Side-chain changes in a minibinder against a Paenibacillus peoriae protein

The target was a stalk domain-containing protein from Paenibacillus peoriae.

Target sequence: MQIIRSAIMVPLRVTVNPLNFKVQVGNEKETIVLDNGLVTTTLTIGTNNYYVQSSHAIGMSTPTKLSAAPTITKGNVYVPVEMYNILYSESACRI

Starting binder sequence: SDEDDAEINEILSQIPGAAELTDFSPKKGKNPRLVRMLKKEAKELAKELKQLKEEAGDDPSPETQDEMEDLIEQLKSIREAVRAL

The two are predicted to dock like this:
Amino acid sequence: MQIIRSAIMVPLRVTVNPLNFKVQVGNEKETIVLDNGLVTTTLTIGTNNYYVQSSHAIGMSTPTKLSAAPTITKGNVYVPVEMYNILYSESACRI
Amino acid sequence: SDEDDAEINEILSQIPGAAELTDFSPKKGKNPRLVRMLKKEAKELAKELKQLKEEAGDDPSPETQDEMEDLIEQLKSIREAVRAL
């Protein structure tokens, strides 16, 4: 029997604003693109696949799974809090 | 961080529906960078909420009330995140 822990969900703005990401509507339905000039991340509401890569990369990265998929409540996107650590680490290594 | 806690609590204590959002203390203290970031963002949200309250006075429009409730819900999720860390 697997013990299922709840994901710690926070508003997307909280994870991305400190790292100067711009939030853009993606080309596909319910898809959001985050970009700060160093790292680009693509996420889709309800899908636990986060495509994190260099802003200059060609093609799509392999997906990263986090503790939960992005959700939306009253127009606000929520993501697992560990998203910040990933975005911070990926941004820091490209400076 | 103790300064951030005090500022957050001072702001929220003056706002109905937000006054019970106290204690932004992490449980384990193993994620100091993440806690620091969350508290900084919570302080910014609390300031936004204070500004909305001041502009609205005692009788906010339905749209302003919705904005305030959205900020309160975001602050709740941030507090839960800090307390889980």

All structures and binding effects described here were predicted by computation, and none was measured.

The first variant made the changes Glu41→Val + Ile78→Leu + Leu85→Met in the starting binder, which served as the baseline. Glu41, in helix 2, had rested against target Val14 and Pro18, Ile78 in helix 3 had met Val14, and the terminal Leu85 had grazed Ile8. The combination was predicted to be tolerated, without a gain, and was not kept. The binder shifted, with Val41 adding target Thr15, Leu78 moving to Val10 and Pro11, and Met85 reaching Val81. Losses elsewhere, including the salt bridge from binder Glu48 to target Arg13, may have offset this new packing.

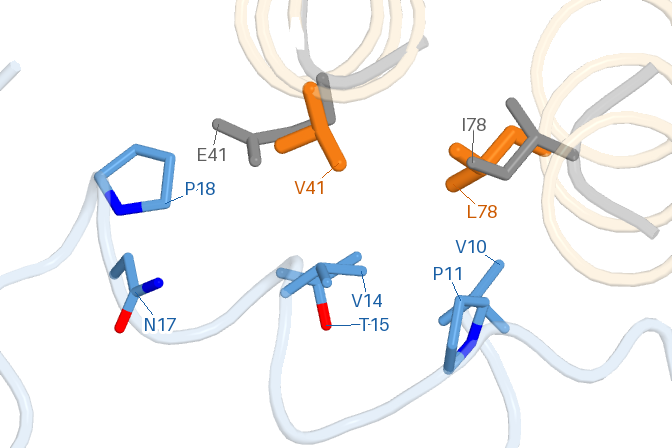
Glu41→Val and Ile78→Leu near target Val10, Pro11, Val14 and Pro18, with old side chains gray, new ones orange and target residues blue. Dashes in these pictures mark polar contacts in a single prediction; some don't hold up in repeat predictions, and the text doesn't count them.

Glu41→Tyr + Asp70→Glu + Leu85→Arg replaced the glutamate on target Val14 and Pro18, a helix 3 aspartate loosely touching Lys74 and Asn76, and the leucine near Ile8. This was a far poorer predicted binder. No reliable bound arrangement emerged, so contacts could not show which change was responsible.

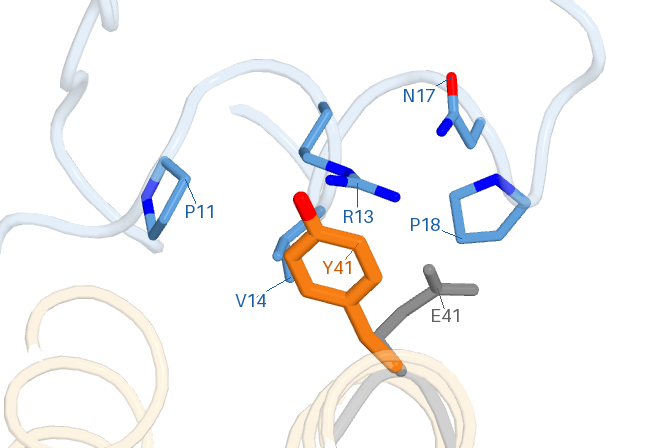
Glu41→Tyr laid onto the baseline pose, beside target Arg13, Val14 and Pro18.

Asp70→Asn altered only the aspartate that had skimmed target Lys74 and Asn76. The change was predicted to stabilize the complex, and the variant became the baseline. Asn70 hydrogen-bonded to target Asn76 and to the backbone of Lys74, while binder Gln74 also settled against Asn76. Asparagine is about the size of aspartate, but its amide can donate hydrogen bonds as well as accept them, which probably suited this polar patch.

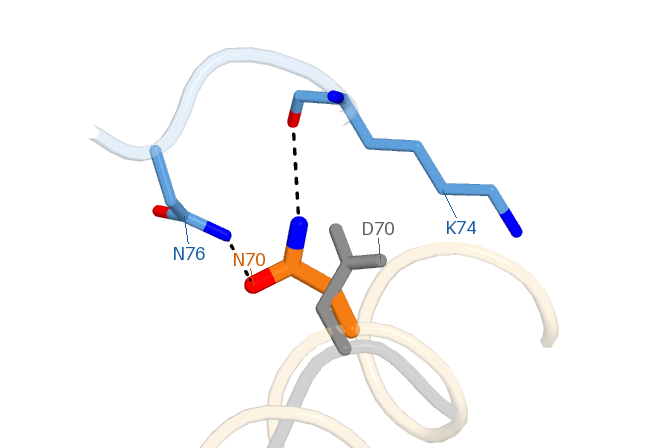
Asp70→Asn with target Lys74 and Asn76.

In Phe24→Trp + Glu73→Asp + Ser77→Ala, the loop phenylalanine had made no lasting target contact. On helix 3, Glu73 had brushed target Tyr78, and Ser77 had brushed Met9, Pro11 and Tyr78. The set was predicted to be advantageous and joined Asn70 in the baseline. Asp73 formed a salt bridge with target Lys74, Ala77 packed against Tyr78, and Trp24 stayed off the interface. The shorter acid may have placed its charge better, and a methyl group may have suited the aromatic ring better than a hydroxyl, but none of the changes was tested alone.

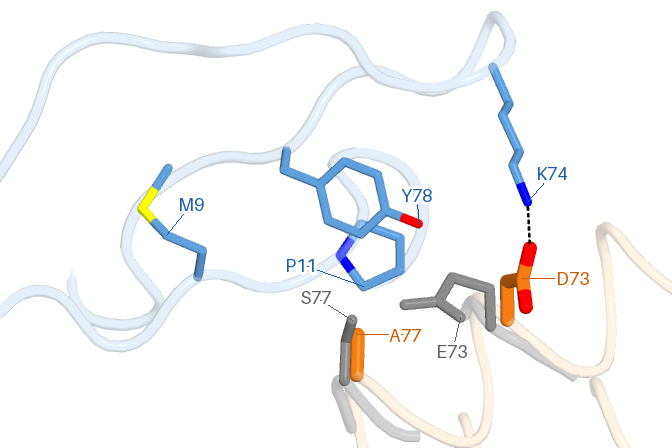
Ser77→Ala and Glu73→Asp with target Met9, Pro11, Lys74 and Tyr78.

Met37→Trp enlarged a helix 2 residue that lay against target Pro18 and Tyr84. It was predicted to destabilize the complex and was dropped. The tryptophan kept both partners and added a hydrogen bond to Tyr84, but binder Glu41 left target Pro18 and paired with Arg13. The rigid ring may have disturbed neighboring packing that the flexible methionine allowed.

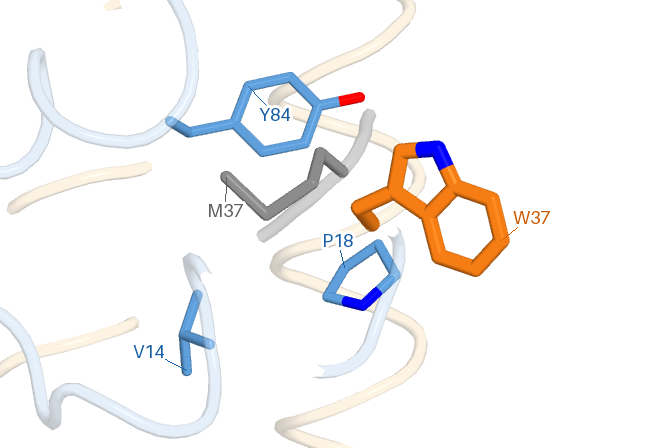
Met37→Trp with target Val14, Pro18 and Tyr84.

Glu41→Arg reversed the charge of the side chain lying across target Val14 and Pro18. The predicted effect was severely damaging. Arginine retained that packing, yet binder Leu45 lost target Arg13 and binder Ile78 lost Pro11. A likely cause was the new positive charge in the neighborhood of Arg13.

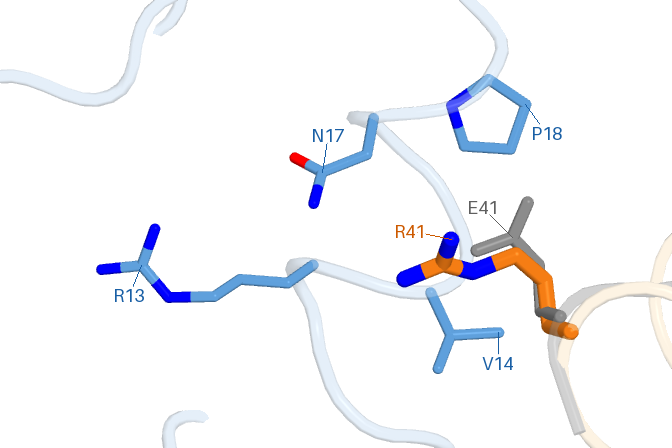
Glu41→Arg with target Arg13, Val14, Asn17 and Pro18.

Glu41→Phe + Asp73→Tyr + Gln74→Asp involved both contact helices. Glu41 had covered target Val14 and Pro18, Asp73 had paired with Lys74, and Gln74 had touched Pro11 and Asn76. The result was a poorer predicted binder. Phe41 met target Arg13, Val14 and Asn17, and Tyr73 met Thr73, Lys74 and Tyr78. Asp74 kept target Pro11, formed a salt bridge with Arg13 and hydrogen-bonded to Tyr78. These gains apparently did not repay the losses, since the salt bridge to target Lys74 disappeared, binder Leu45 and Glu48 released Arg13, and binder Asn70 lost its bond to Asn76.

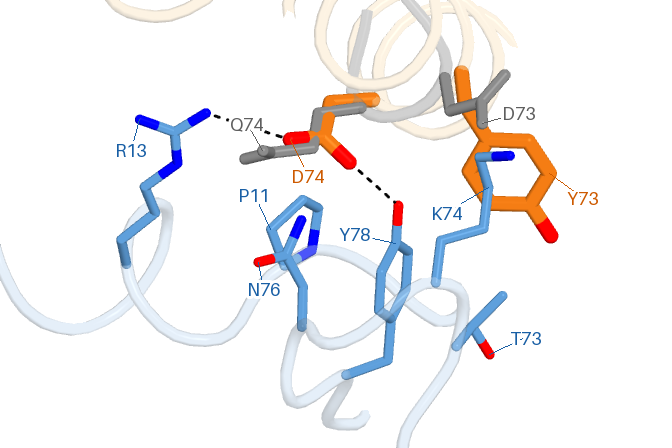
Gln74→Asp and Asp73→Tyr with target Pro11, Arg13, Lys74 and Tyr78.

Lys28→Arg + Asn70→Gln + Ala81→Gln changed a loop lysine with no stable target partner, the asparagine bonded to target Lys74 and Asn76, and a helix 3 alanine just reaching Ile8 and Val10. Together they were predicted to destabilize the complex greatly. The binder could not be placed with confidence. Extra length at position 70 could have spoiled the hydrogen bonds, or extra bulk at 81 could have crowded the target, but neither explanation could be checked here.

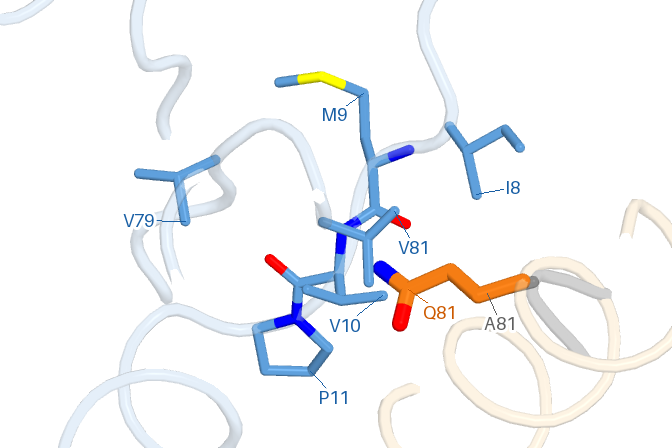
Ala81→Gln laid onto the baseline pose, among target Ile8, Val10 and Val81.

Glu41→Lys put an amine in place of the acid next to target Val14 and Pro18. This was predicted to be highly damaging, and no dependable bound structure resulted. Taken with the arginine variant, it suggested that positive charge was unwelcome at position 41, plausibly because of target Arg13.

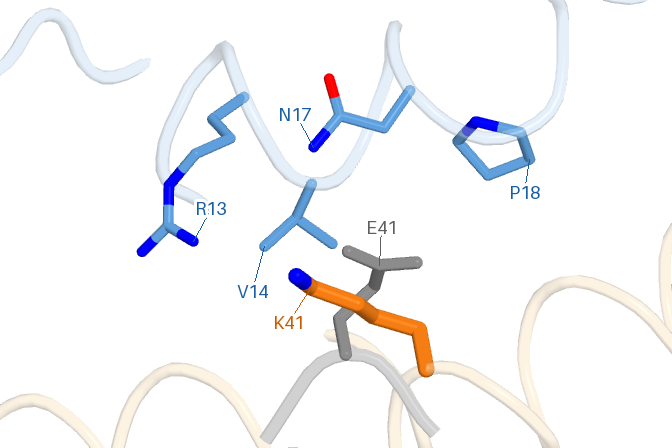
Glu41→Lys with target Arg13, Val14, Asn17 and Pro18.

Ile78→Tyr introduced an aromatic ring where isoleucine had sat against target Pro11 and Val14. The variant was a much poorer predicted binder. The tyrosine touched the same residues, while binder Glu41 gained a hydrogen bond to target Asn17 and binder Leu45 came away from Arg13. These modest differences did not explain so large a penalty, though the ring may have been too big or too polar for this hydrophobic spot.

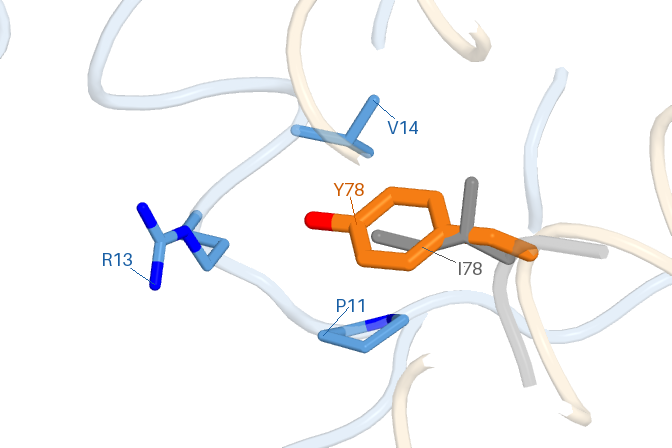
Ile78→Tyr with target Pro11, Arg13 and Val14.

Ala81→Val added bulk to a residue in only glancing contact with target Ile8 and Val10. Strong destabilization of the complex was predicted. The new valine did pack against both, but binder Leu38 lost target Val81 and binder Ala84 lost target Ile8. The branched side chain may have propped the surfaces apart, and valine is also less favorable in a helix than alanine. Light contact did not necessarily mean spare room.

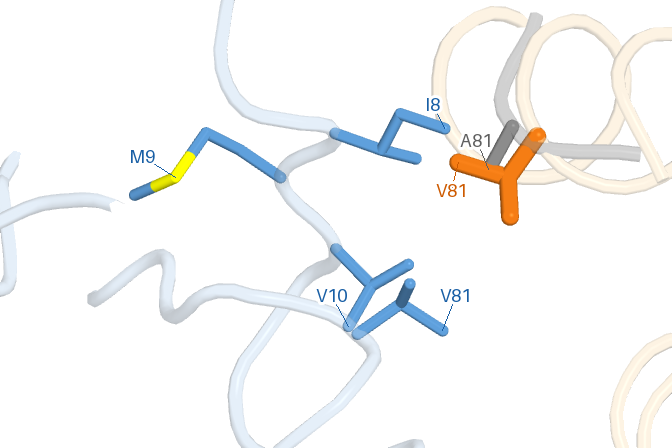
Binder Ala81→Val with target Ile8, Met9, Val10 and Val81.

Of the residues replaced in Asp2→Glu + Gln74→Asp + Val82→Ile, only Gln74 had held steady contacts, with target Pro11 and Asn76. The combination was predicted to be very damaging. Glu2 and Ile82 did not engage the target. Asp74 kept Pro11 and again paired with target Arg13, while binder Leu45 and Glu48 again lost that arginine and binder Ile78 lost Pro11. The repeated pattern suggested that an acid at 74 competed with helix 2 for Arg13, although this change was never isolated.

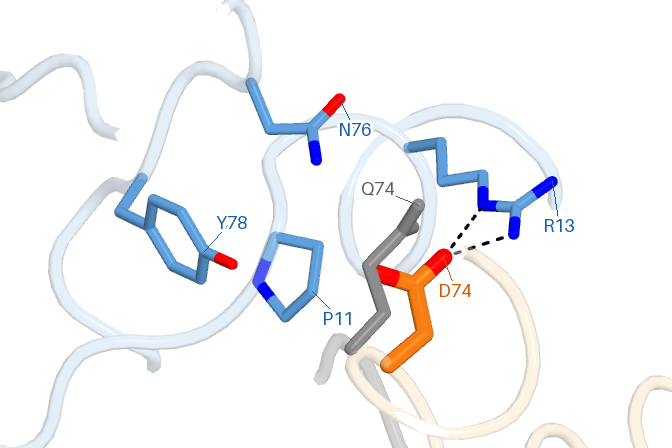
Gln74→Asp with target Pro11, Arg13, Asn76 and Tyr78.

Asp73→Asn + Ala84→Ser + Leu85→Gln neutralized the partner of target Lys74 and made polar the end residues that, in this baseline, both rested on target Ile8. The changes were predicted to destabilize the complex. Ser84 stayed on Ile8, but Asn73 only skimmed target Tyr78 and Gln85 only skimmed target Val81. Losing the salt bridge and the leucine's hydrophobic cover probably outweighed gains elsewhere, such as a hydrogen bond from binder Arg33 to target Tyr88.

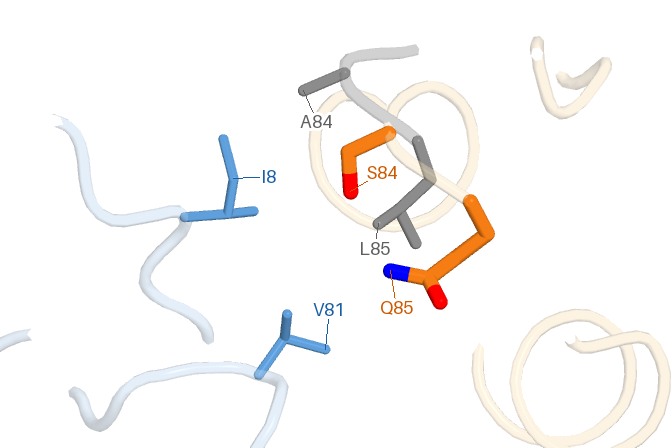
Ala84→Ser and Leu85→Gln with target Ile8 and Val81.

Gln74→Arg placed a positive charge where glutamine had touched target Pro11 and Asn76. A far poorer predicted binder resulted. Arg74 kept Asn76, left Pro11 and sat close to target Arg13, which lost binder Leu45 and paired with binder Glu41. Repulsion between the arginines was the likely cause.

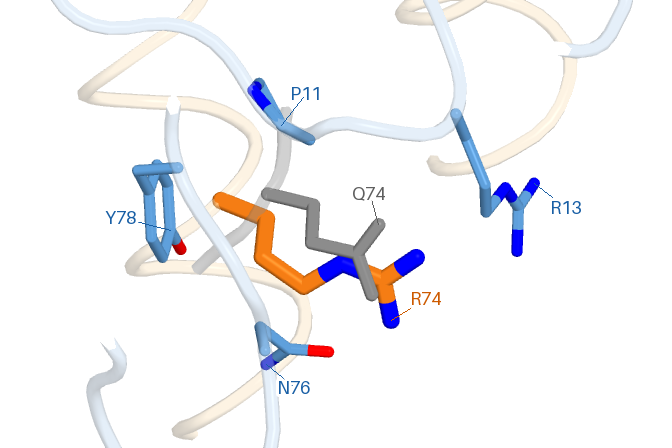
Gln74→Arg with target Pro11, Arg13, Asn76 and Tyr78.

Asp73→Gln + Gln74→Phe + Ala84→Tyr replaced the acid paired with target Lys74, the glutamine on Pro11 and Asn76, and the alanine on Ile8. The set was predicted to be heavily damaging. Phe74 spread over target Pro11, Arg13, Asn76 and Tyr78, and the new tyrosine reached target Ile8 and Val81. However, Gln73 had no lasting partner, binder Leu34 lost target Val81, and binder Ile78 lost Pro11. The rings may have displaced existing packing, compounding the loss of the salt bridge.

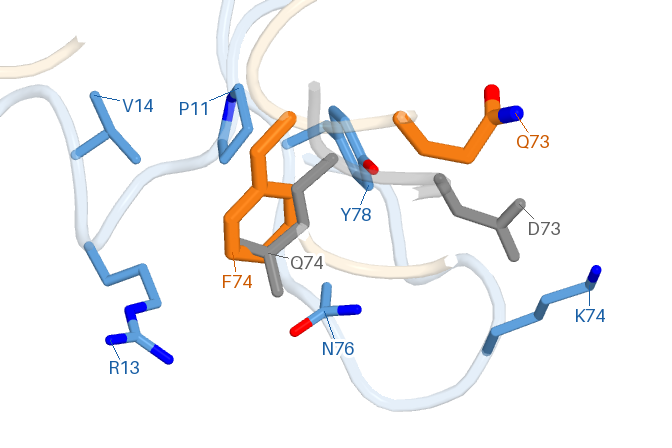
Gln74→Phe and Asp73→Gln with target Pro11, Arg13, Lys74, Asn76 and Tyr78.

Before Leu38→Lys + Glu48→Arg + Leu85→His, the leucines had lain against target Val81 and Ile8, respectively, and Glu48 had formed a salt bridge with Arg13. The variant was predicted to destabilize the complex severely, and its position on the target was uncertain. A charge facing a hydrophobic surface and an arginine facing another arginine were both plausible causes, but their effects could not be separated.

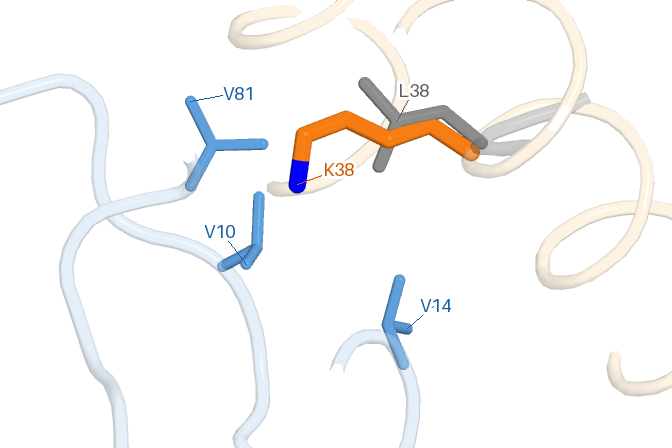
Leu38→Lys laid onto the baseline pose, near target Val10, Val14 and Val81.

Arg33→Met removed the charge from a helix 2 residue that only brushed target Tyr88 in the baseline. The change was predicted to be tolerated, leaving binding essentially unchanged, and was not adopted. Methionine made no persistent target contact, which suggested that this position contributed little.

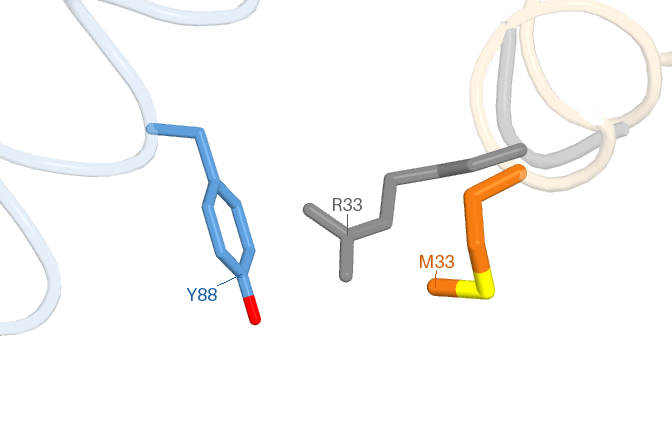
Arg33→Met with target Tyr88.

Glu41→Arg + Ile78→Leu + Ala81→Phe changed the glutamate on target Val14 and Pro18, the isoleucine on Pro11 and Val14, and the alanine close to Ile8 and Val10. This was a much poorer predicted binder, with no trustworthy placement on the target. The outcome was consistent with the earlier penalties for arginine at 41 and added bulk at 81, while the part played by Leu78 remained unknown.

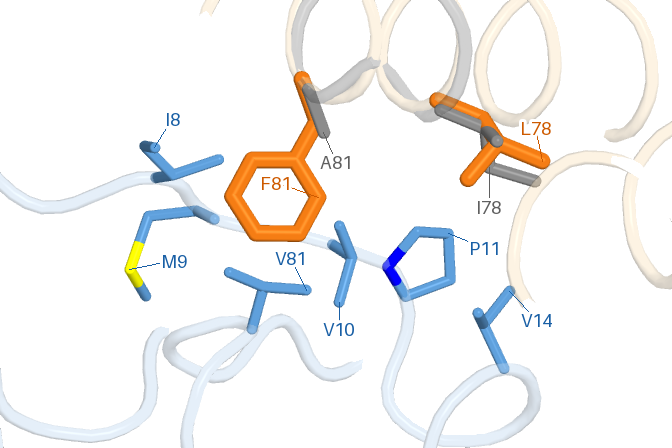
Ala81→Phe and Ile78→Leu laid onto the baseline pose, near target Ile8, Val10, Pro11, Val14 and Val81.

The best design overall carried Phe24→Trp + Asp70→Asn + Glu73→Asp + Ser77→Ala. It was a far better predicted binder than the starting design, and its interface was modelled with confidence.

Final binder sequence: SDEDDAEINEILSQIPGAAELTDWSPKKGKNPRLVRMLKKEAKELAKELKQLKEEAGDDPSPETQDEMENLIDQLKAIREAVRAL

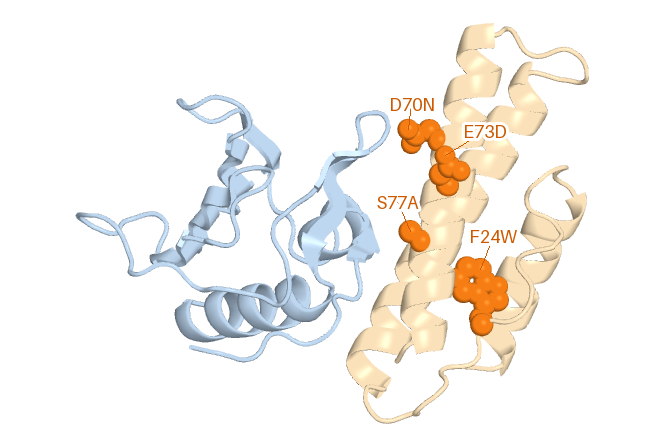
The whole final complex, with the target pale blue, the binder pale orange and the side chains that differ from the start as orange spheres.

The predictions favored a binder that covered the target's hydrophobic surface with mostly aliphatic side chains. On helix 2, Leu34 met target Val81, Tyr84 and Asn85, Met37 met Pro18 and Tyr84, and Leu38 met Val81. On helix 3 and the tail, Ile78 covered target Pro11 and Val14, while Ala84 and Leu85 covered Ile8. Small residues suited the close approaches, with binder Ala77 against target Tyr78 and binder Ala81 beside Ile8 and Val10.

Around that surface, the predictions favored well-matched polar partners. The clearest evidence was for binder Asn70, a short amide bonding to target Asn76 and the Lys74 backbone. Binder Asp73 supplied an acid for Lys74, although its benefit was seen only together with Ala77 and Trp24. Neutral Gln74 fitted against target Pro11 and Asn76, leaving target Arg13 to binder Leu45 and Glu48. Binder Glu41 lay over target Val14 and Pro18, where valine was tolerated in one combination.

The predictions argued against positive charge at binder positions 41 and 74, near target Arg13, and against tryptophan at 37, tyrosine at 78 or even valine at 81. With less certainty, because the changes came in groups, they also disfavored an acid at 74 and removal of the acid at 73. New contacts repeatedly failed to improve predicted binding when they came at the expense of established ones.